The starting design was a nanobody modelled against the bacterial nucleoid-associated protein CEE35_06130, lying across the target's strands with all three CDRs and part of its framework. Every structure here was computed, and each gain or loss reflects how a structure prediction model rated the interface, with nothing measured.

Target: MIPDVSKLLRQFQKIQGEMKKVQEELAKEEVNGSSGGGMVEVTINGKFEVVDVRIEKKLLKGDDAEMLEDLILAAVNSAMSKVQELIKERLGQITGGLQLPGMGIPGLFG

Starting nanobody: DVQLQESGGGLVQAGGSLRLSCAASGSILSFRKVGWWRQAPGKEREFVARIRNAEPISLADSVKGRFTISIDSAENTLALQMNRLKPEDTAVYYCFADLDDRYWGQGTQVTVSS

Here is the predicted structure of the unmutated complex.
């Protein structure tokens, strides 16, 4: 008899459905990373796509390529950190609700 | 030539609400981005909220759940609804719009007292 396997499968299917809904919502959300008080901005959506980059024109008048490169790097990392946090919060709400009923087999799920 | 004018700033006690408006000389729906930055005394300017291509919205983490950004296409204005205001929200708030360049309003002061 395998009634516990059927229960586990239904719970996984429910969570997969919830994850698809969250992924669809995340695809519509964007985060704004920036550096230099907004001199460089990077926009990333919840699908990890960079959808916009803006560099303030005053930065392009200088001849300090290293400063521009540093500002771009900082803006990208700022945006990446924010999108990672957004995704963790949404996935944490789904996985935090996952409780497997007592299977009685120690060590099977760790 | 794009002209932006903010309104709705003022003094409010902590926990209160304000609604900022930004009027634009051209159609606000034609801009690639419209939004808000703020600058507190002695600090660098800071991103608050933005609408990109009239639909995707981005909010700074510090204002999520408290601020709402929207476009009123009938009035041709951008709005920022600010709820549960804190003293750290005190700043000059600037409307911006992106087309071929970024255009800024002159700013409106928001002061949140304890």

Numbering runs sequentially along each chain, with no antibody scheme, and residues are the nanobody's unless marked as the target's. In CDR1, R32 and K33 formed salt bridges with target D52. In CDR2, R50 and R52 paired with target E30, while P56 and S58 rested against it. R102 in CDR3 paired with target E41, and framework residues W37 and R45 met the target's loop around G37.

The first variant made I57L in CDR2, where the isoleucine only grazed target E30. This was a predicted gain, and it became the current lead. Leucine made just as little contact, so the interface offered no clear explanation.

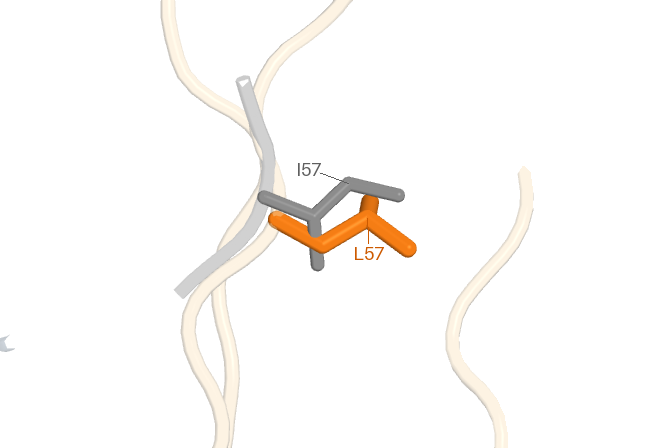
I57L is shown with the old side chain in gray and the new one in orange; target residues, blue in these close-ups, are too distant to appear here. Each close-up shows one of several predicted models, with close polar atoms joined by dashes; the text goes by what most predictions agree on, which may be fewer bonds.

D98T replaced a CDR3 aspartate that brushed target R54. The predicted loss was large, and no reliable binding pose emerged. The acid may have helped balance that arginine, which lay close to the nanobody's own R102.

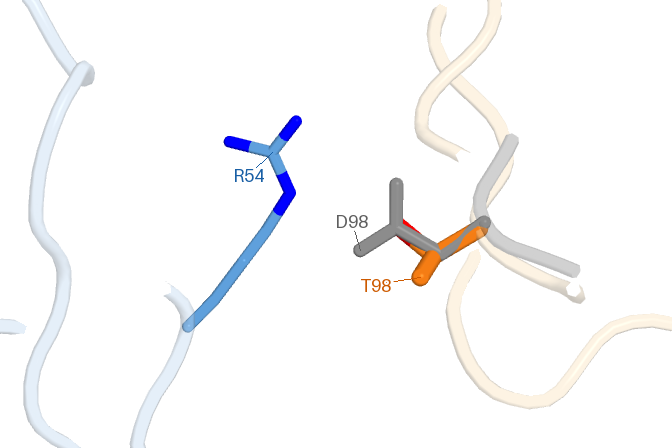
D98T is shown near target R54, with the variant laid onto the earlier pose.

R32K changed the CDR1 arginine paired with target D52. It was predicted to be harmless but no improvement, and was not kept. Lysine made no lasting target contact, suggesting that this bridge was dispensable while K33 held the same aspartate.

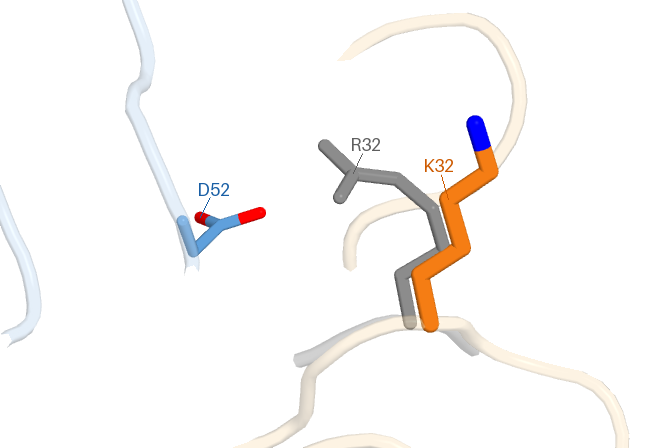
R32K is shown beside target D52.

L57D put an acid in place of the leucine at the edge of target E30. It ranked far lower and could not be placed confidently on the target. Repulsion from the glutamate is plausible, although with so little contact an effect on CDR2 itself is also possible.

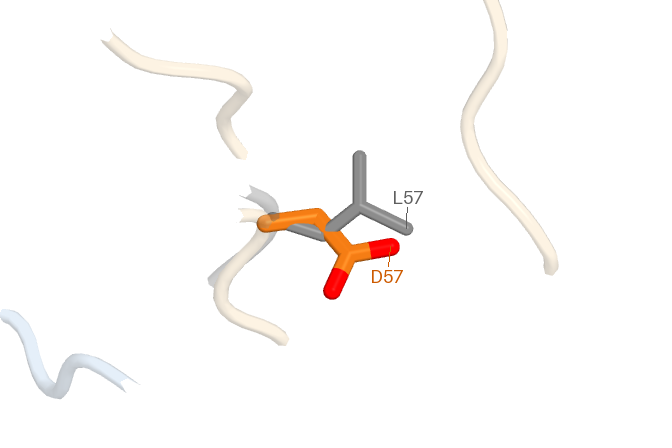
L57D is shown with no target residue near enough to draw.

K33Y exchanged the CDR1 lysine that bridged to target D52 for an aromatic ring. The variant underperformed in silico. Tyrosine lay against the aspartate but could not match its charge, the likely cost. Elsewhere, framework E44 picked up target G37, while R52 lost target V51 and S58 lost its hydrogen bond to target N32.

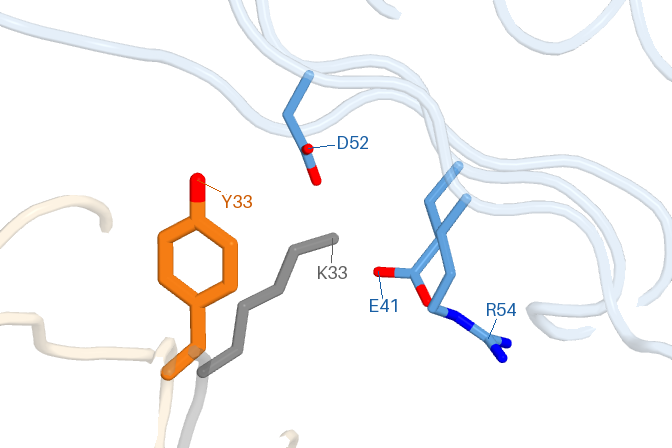
K33Y is shown with target E41, D52 and R54.

K33R and P56N came together, altering that same lysine and the CDR2 proline resting on target E30. The pair was expected to enhance affinity and was carried forward. R33 kept the bridge to target D52, hydrogen-bonded to the backbone of target V53 and lay against target R54 despite their like charges. N56 stayed on target E30, and R50 gained a hydrogen bond to target N32. Arginine's reach and extra hydrogen-bond donors may have helped, but neither change was tested alone.

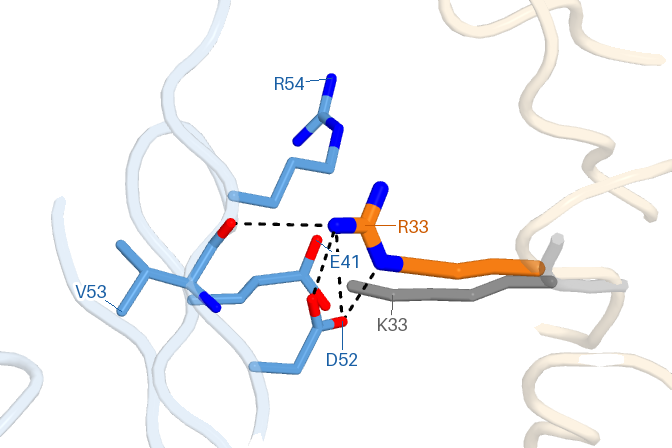
K33R is shown among target E41, D52, V53 and R54.

The next variant combined N56L, at the contact with target E30, and R102S, at the CDR3 arginine that paired with target E41 and leaned on target R54. A large predicted loss followed, with no dependable pose. Removing the salt bridge is a reasonable suspect, though the leucine may have contributed.

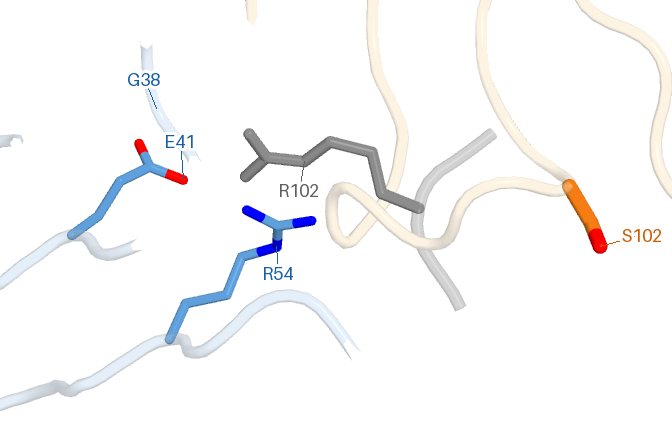
R102S is overlaid on the earlier pose, with target G38, E41 and R54.

R52N shortened a CDR2 arginine that bridged to target E30 and touched target V51 and D52. This was predicted to be very harmful. Asparagine hardly reached the glutamate, and R33 lost its bond to target V53. N56 gained a hydrogen bond to target E30, apparently a poor substitute for a long, charged side chain.

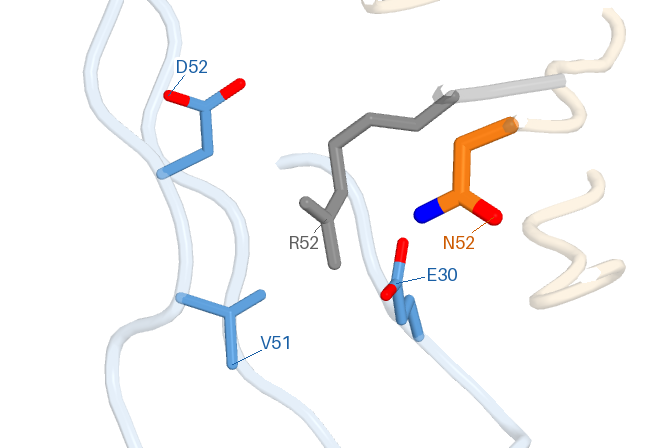
R52N is shown with target E30, V51 and D52.

S58A removed the hydroxyl from a CDR2 serine that hydrogen-bonded to the target backbone at E30 and N32. It outperformed the current lead in silico and replaced it. Alanine still sat against target E30, but those hydrogen bonds disappeared, as did the one from R50 to target N32. The contacts do not explain the gain; perhaps the hydroxyl's bonds did not repay the cost of taking it out of water.

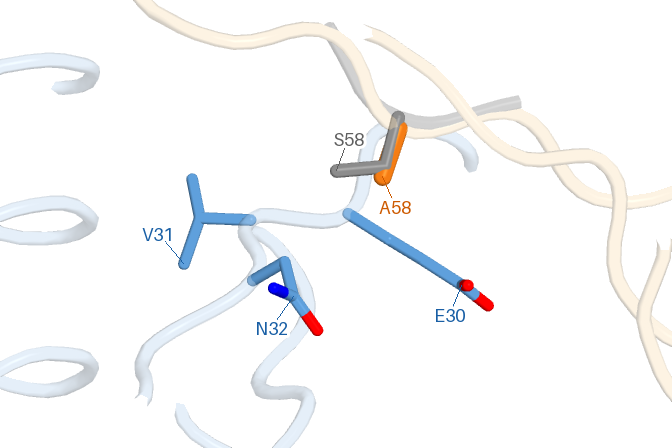
S58A is shown beside target E30, V31 and N32.

D98F put a bulky ring in place of the CDR3 aspartate, which in the current lead formed a salt bridge with target R54. The change was expected to reduce affinity sharply. No convincing pose was found, consistent with that arginine needing an acidic partner.

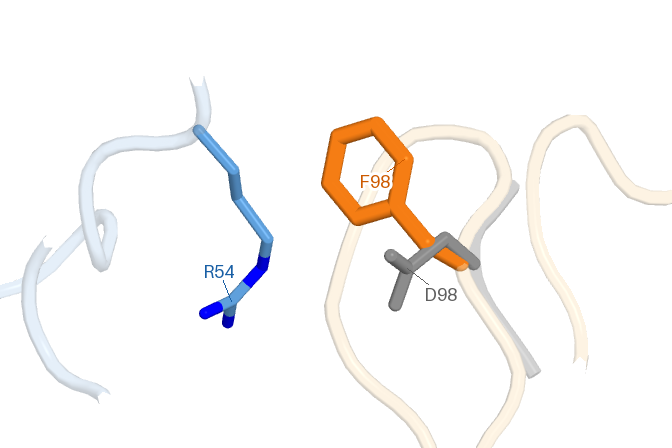
D98F is shown near target R54, superimposed on the earlier pose.

N56M and L59N altered two CDR2 residues, the first resting on target E30 and the second just skimming it. The variant ranked level with the current lead and was not adopted. Methionine touched target K28 as well as E30, while N59 remained peripheral. Both positions may be fairly tolerant, unless opposing effects cancelled.

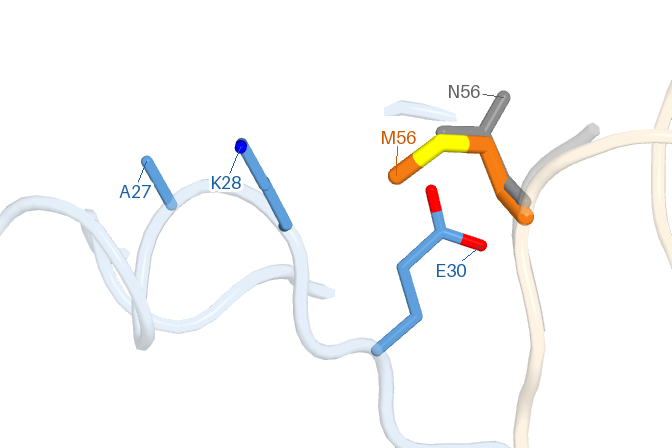
N56M is shown with target A27, K28 and E30.

L57I restored the original isoleucine near target E30, and D101S replaced a CDR3 aspartate in slight contact with target K57. Together they gave a predicted loss. Both contacts stayed marginal and explain little, but the result agreed with the earlier preference for leucine at position 57.

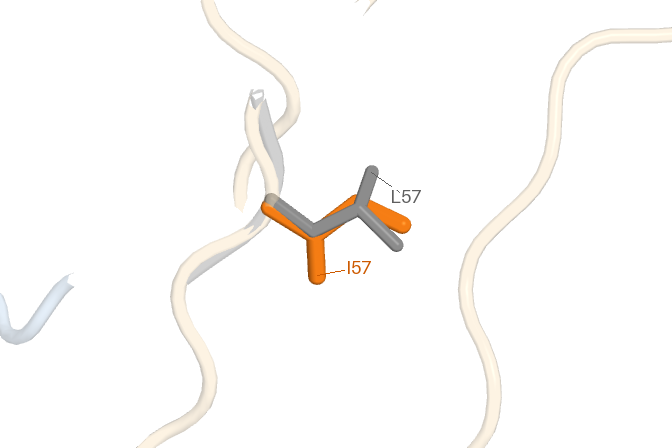
L57I is shown with no target residue within drawing range.

A58Y placed a large aromatic side chain where alanine met target E30. It underperformed badly in silico. Tyrosine lay on target V31 and N32 instead, while R33, W37 and F47 lost contacts with target V53, E41 and N32, respectively. The ring probably needed more room than this spot allowed.

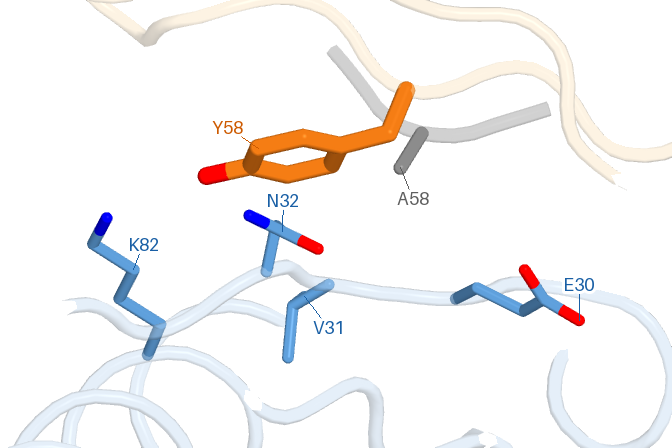
A58Y is shown among target E30, V31, N32 and K82.

R33N and L57N replaced the arginine spanning target D52 to R54 and the leucine bordering target E30. The pair ranked lower. N33 hydrogen-bonded to target D52, R32 took over the bond to target V53, and N57 made little contact. These substitutes may have partly covered for the missing salt bridge, though either change could have caused the loss.

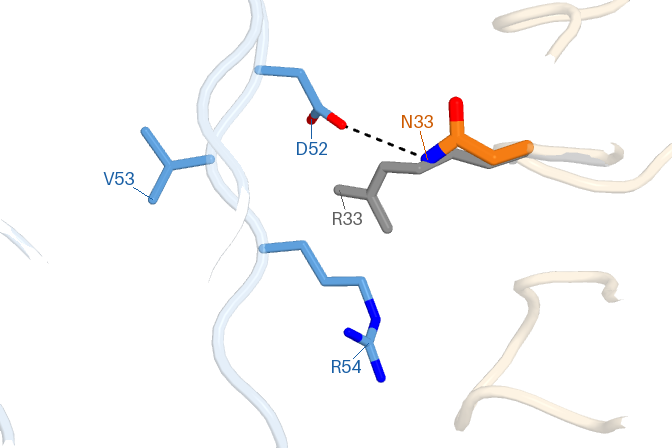
R33N is shown with target D52, V53 and R54.

N56A trimmed the asparagine on target E30, while D98I removed the acid paired with target R54. The combination was predicted to be severely harmful and left the pose uncertain. The alanine's share is unknown, but the result resembled both earlier replacements of D98, again suggesting a need for its charge.

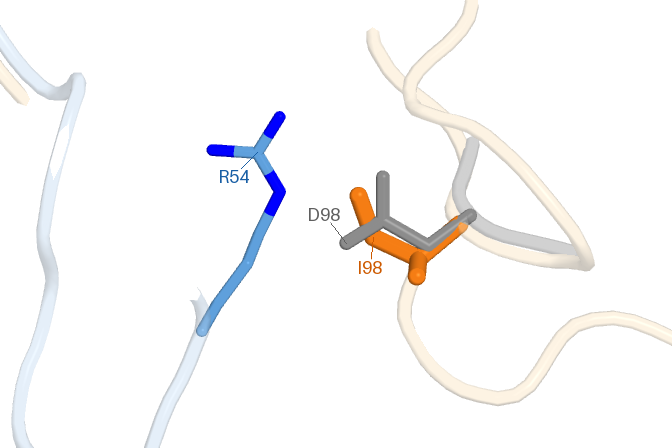
D98I is laid onto the earlier pose beside target R54.

R33Y and A58S changed the arginine along target D52 to R54 and the alanine against target E30. This variant ranked far lower. Tyrosine hydrogen-bonded to target T43 and D52, serine recovered its bonds to the target backbone, and R32 reached target V53. Those hydrogen bonds apparently could not replace R33's charge, although serine had also been the poorer choice at 58 before.

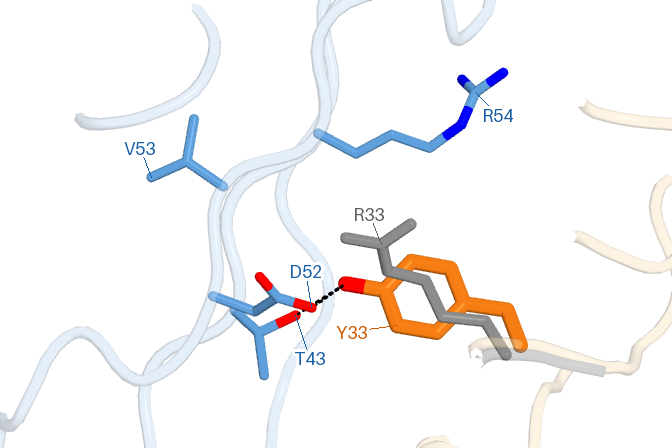
R33Y is shown with target T43, D52, V53 and R54.

R102G removed the CDR3 side chain that bridged to target E41 and lay against target R54. The result was a large predicted loss. Glycine held no stable contact, the pose shifted, and D98 lost its bridge to target R54. R102 therefore seemed to anchor a network of alternating charges across the two chains.

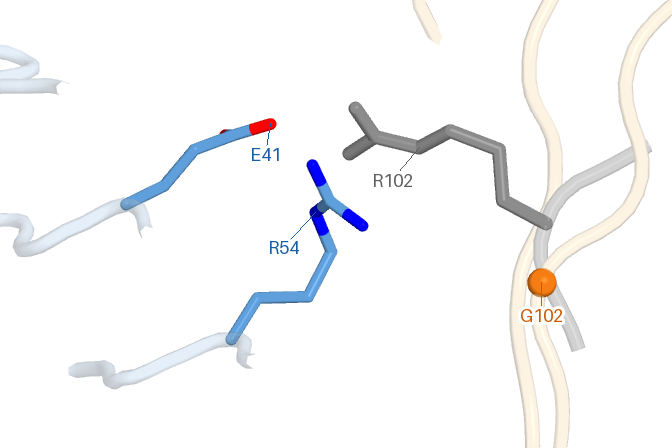
R102G is shown beside target E41 and R54.

R33L substituted a hydrophobic residue for the arginine contacting target D52, V53 and R54. It was expected to reduce affinity greatly. The nanobody adopted a different pose, with leucine against target E30, probably because leucine could supply neither the charge nor the hydrogen bonds that suited the original site.

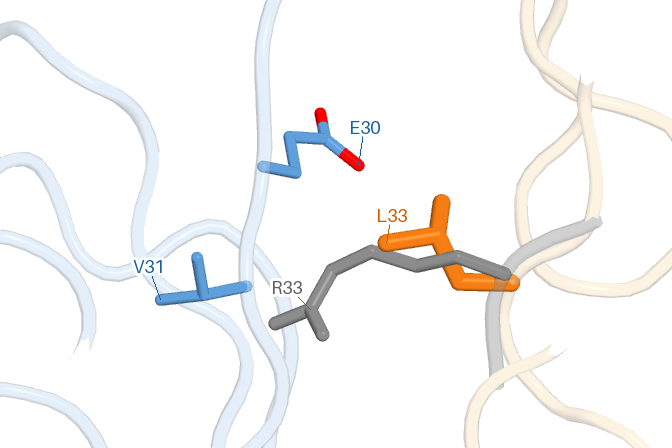
R33L is shown with target E30 and V31, with the old binder laid onto the new pose.

The best design overall carried I57L, K33R, P56N and S58A. It ranked far higher than the start and had a confidently predicted interface.

Final nanobody: DVQLQESGGGLVQAGGSLRLSCAASGSILSFRRVGWWRQAPGKEREFVARIRNAENLALADSVKGRFTISIDSAENTLALQMNRLKPEDTAVYYCFADLDDRYWGQGTQVTVSS

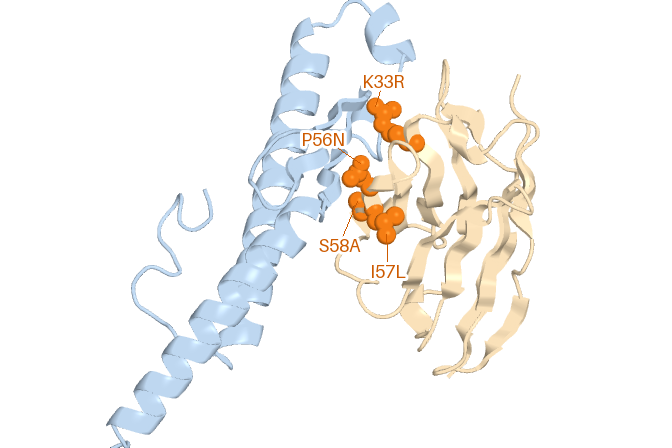
The whole final complex is shown with the target in pale blue, the nanobody in pale orange and the side chains that differ from the start as orange spheres.

For this target, the predictions favored matching the charges exposed along its strands: arginine at 33 for target D52 and the adjacent backbone, arginine at 52 for target E30, arginine at 102 for target E41, and aspartate at 98 for target R54. R50 and framework residues W37, R45 and F47 also sat in the interface, but were never varied.

Around those anchors, the predictions preferred a small alanine at 58 and leucine at 57, while 32 accepted lysine and 56 and 59 appeared to have some latitude. They disfavored bulk at 58, an acid at 57, and neutral replacements for the charged anchors, even when the replacement made a hydrogen bond of its own.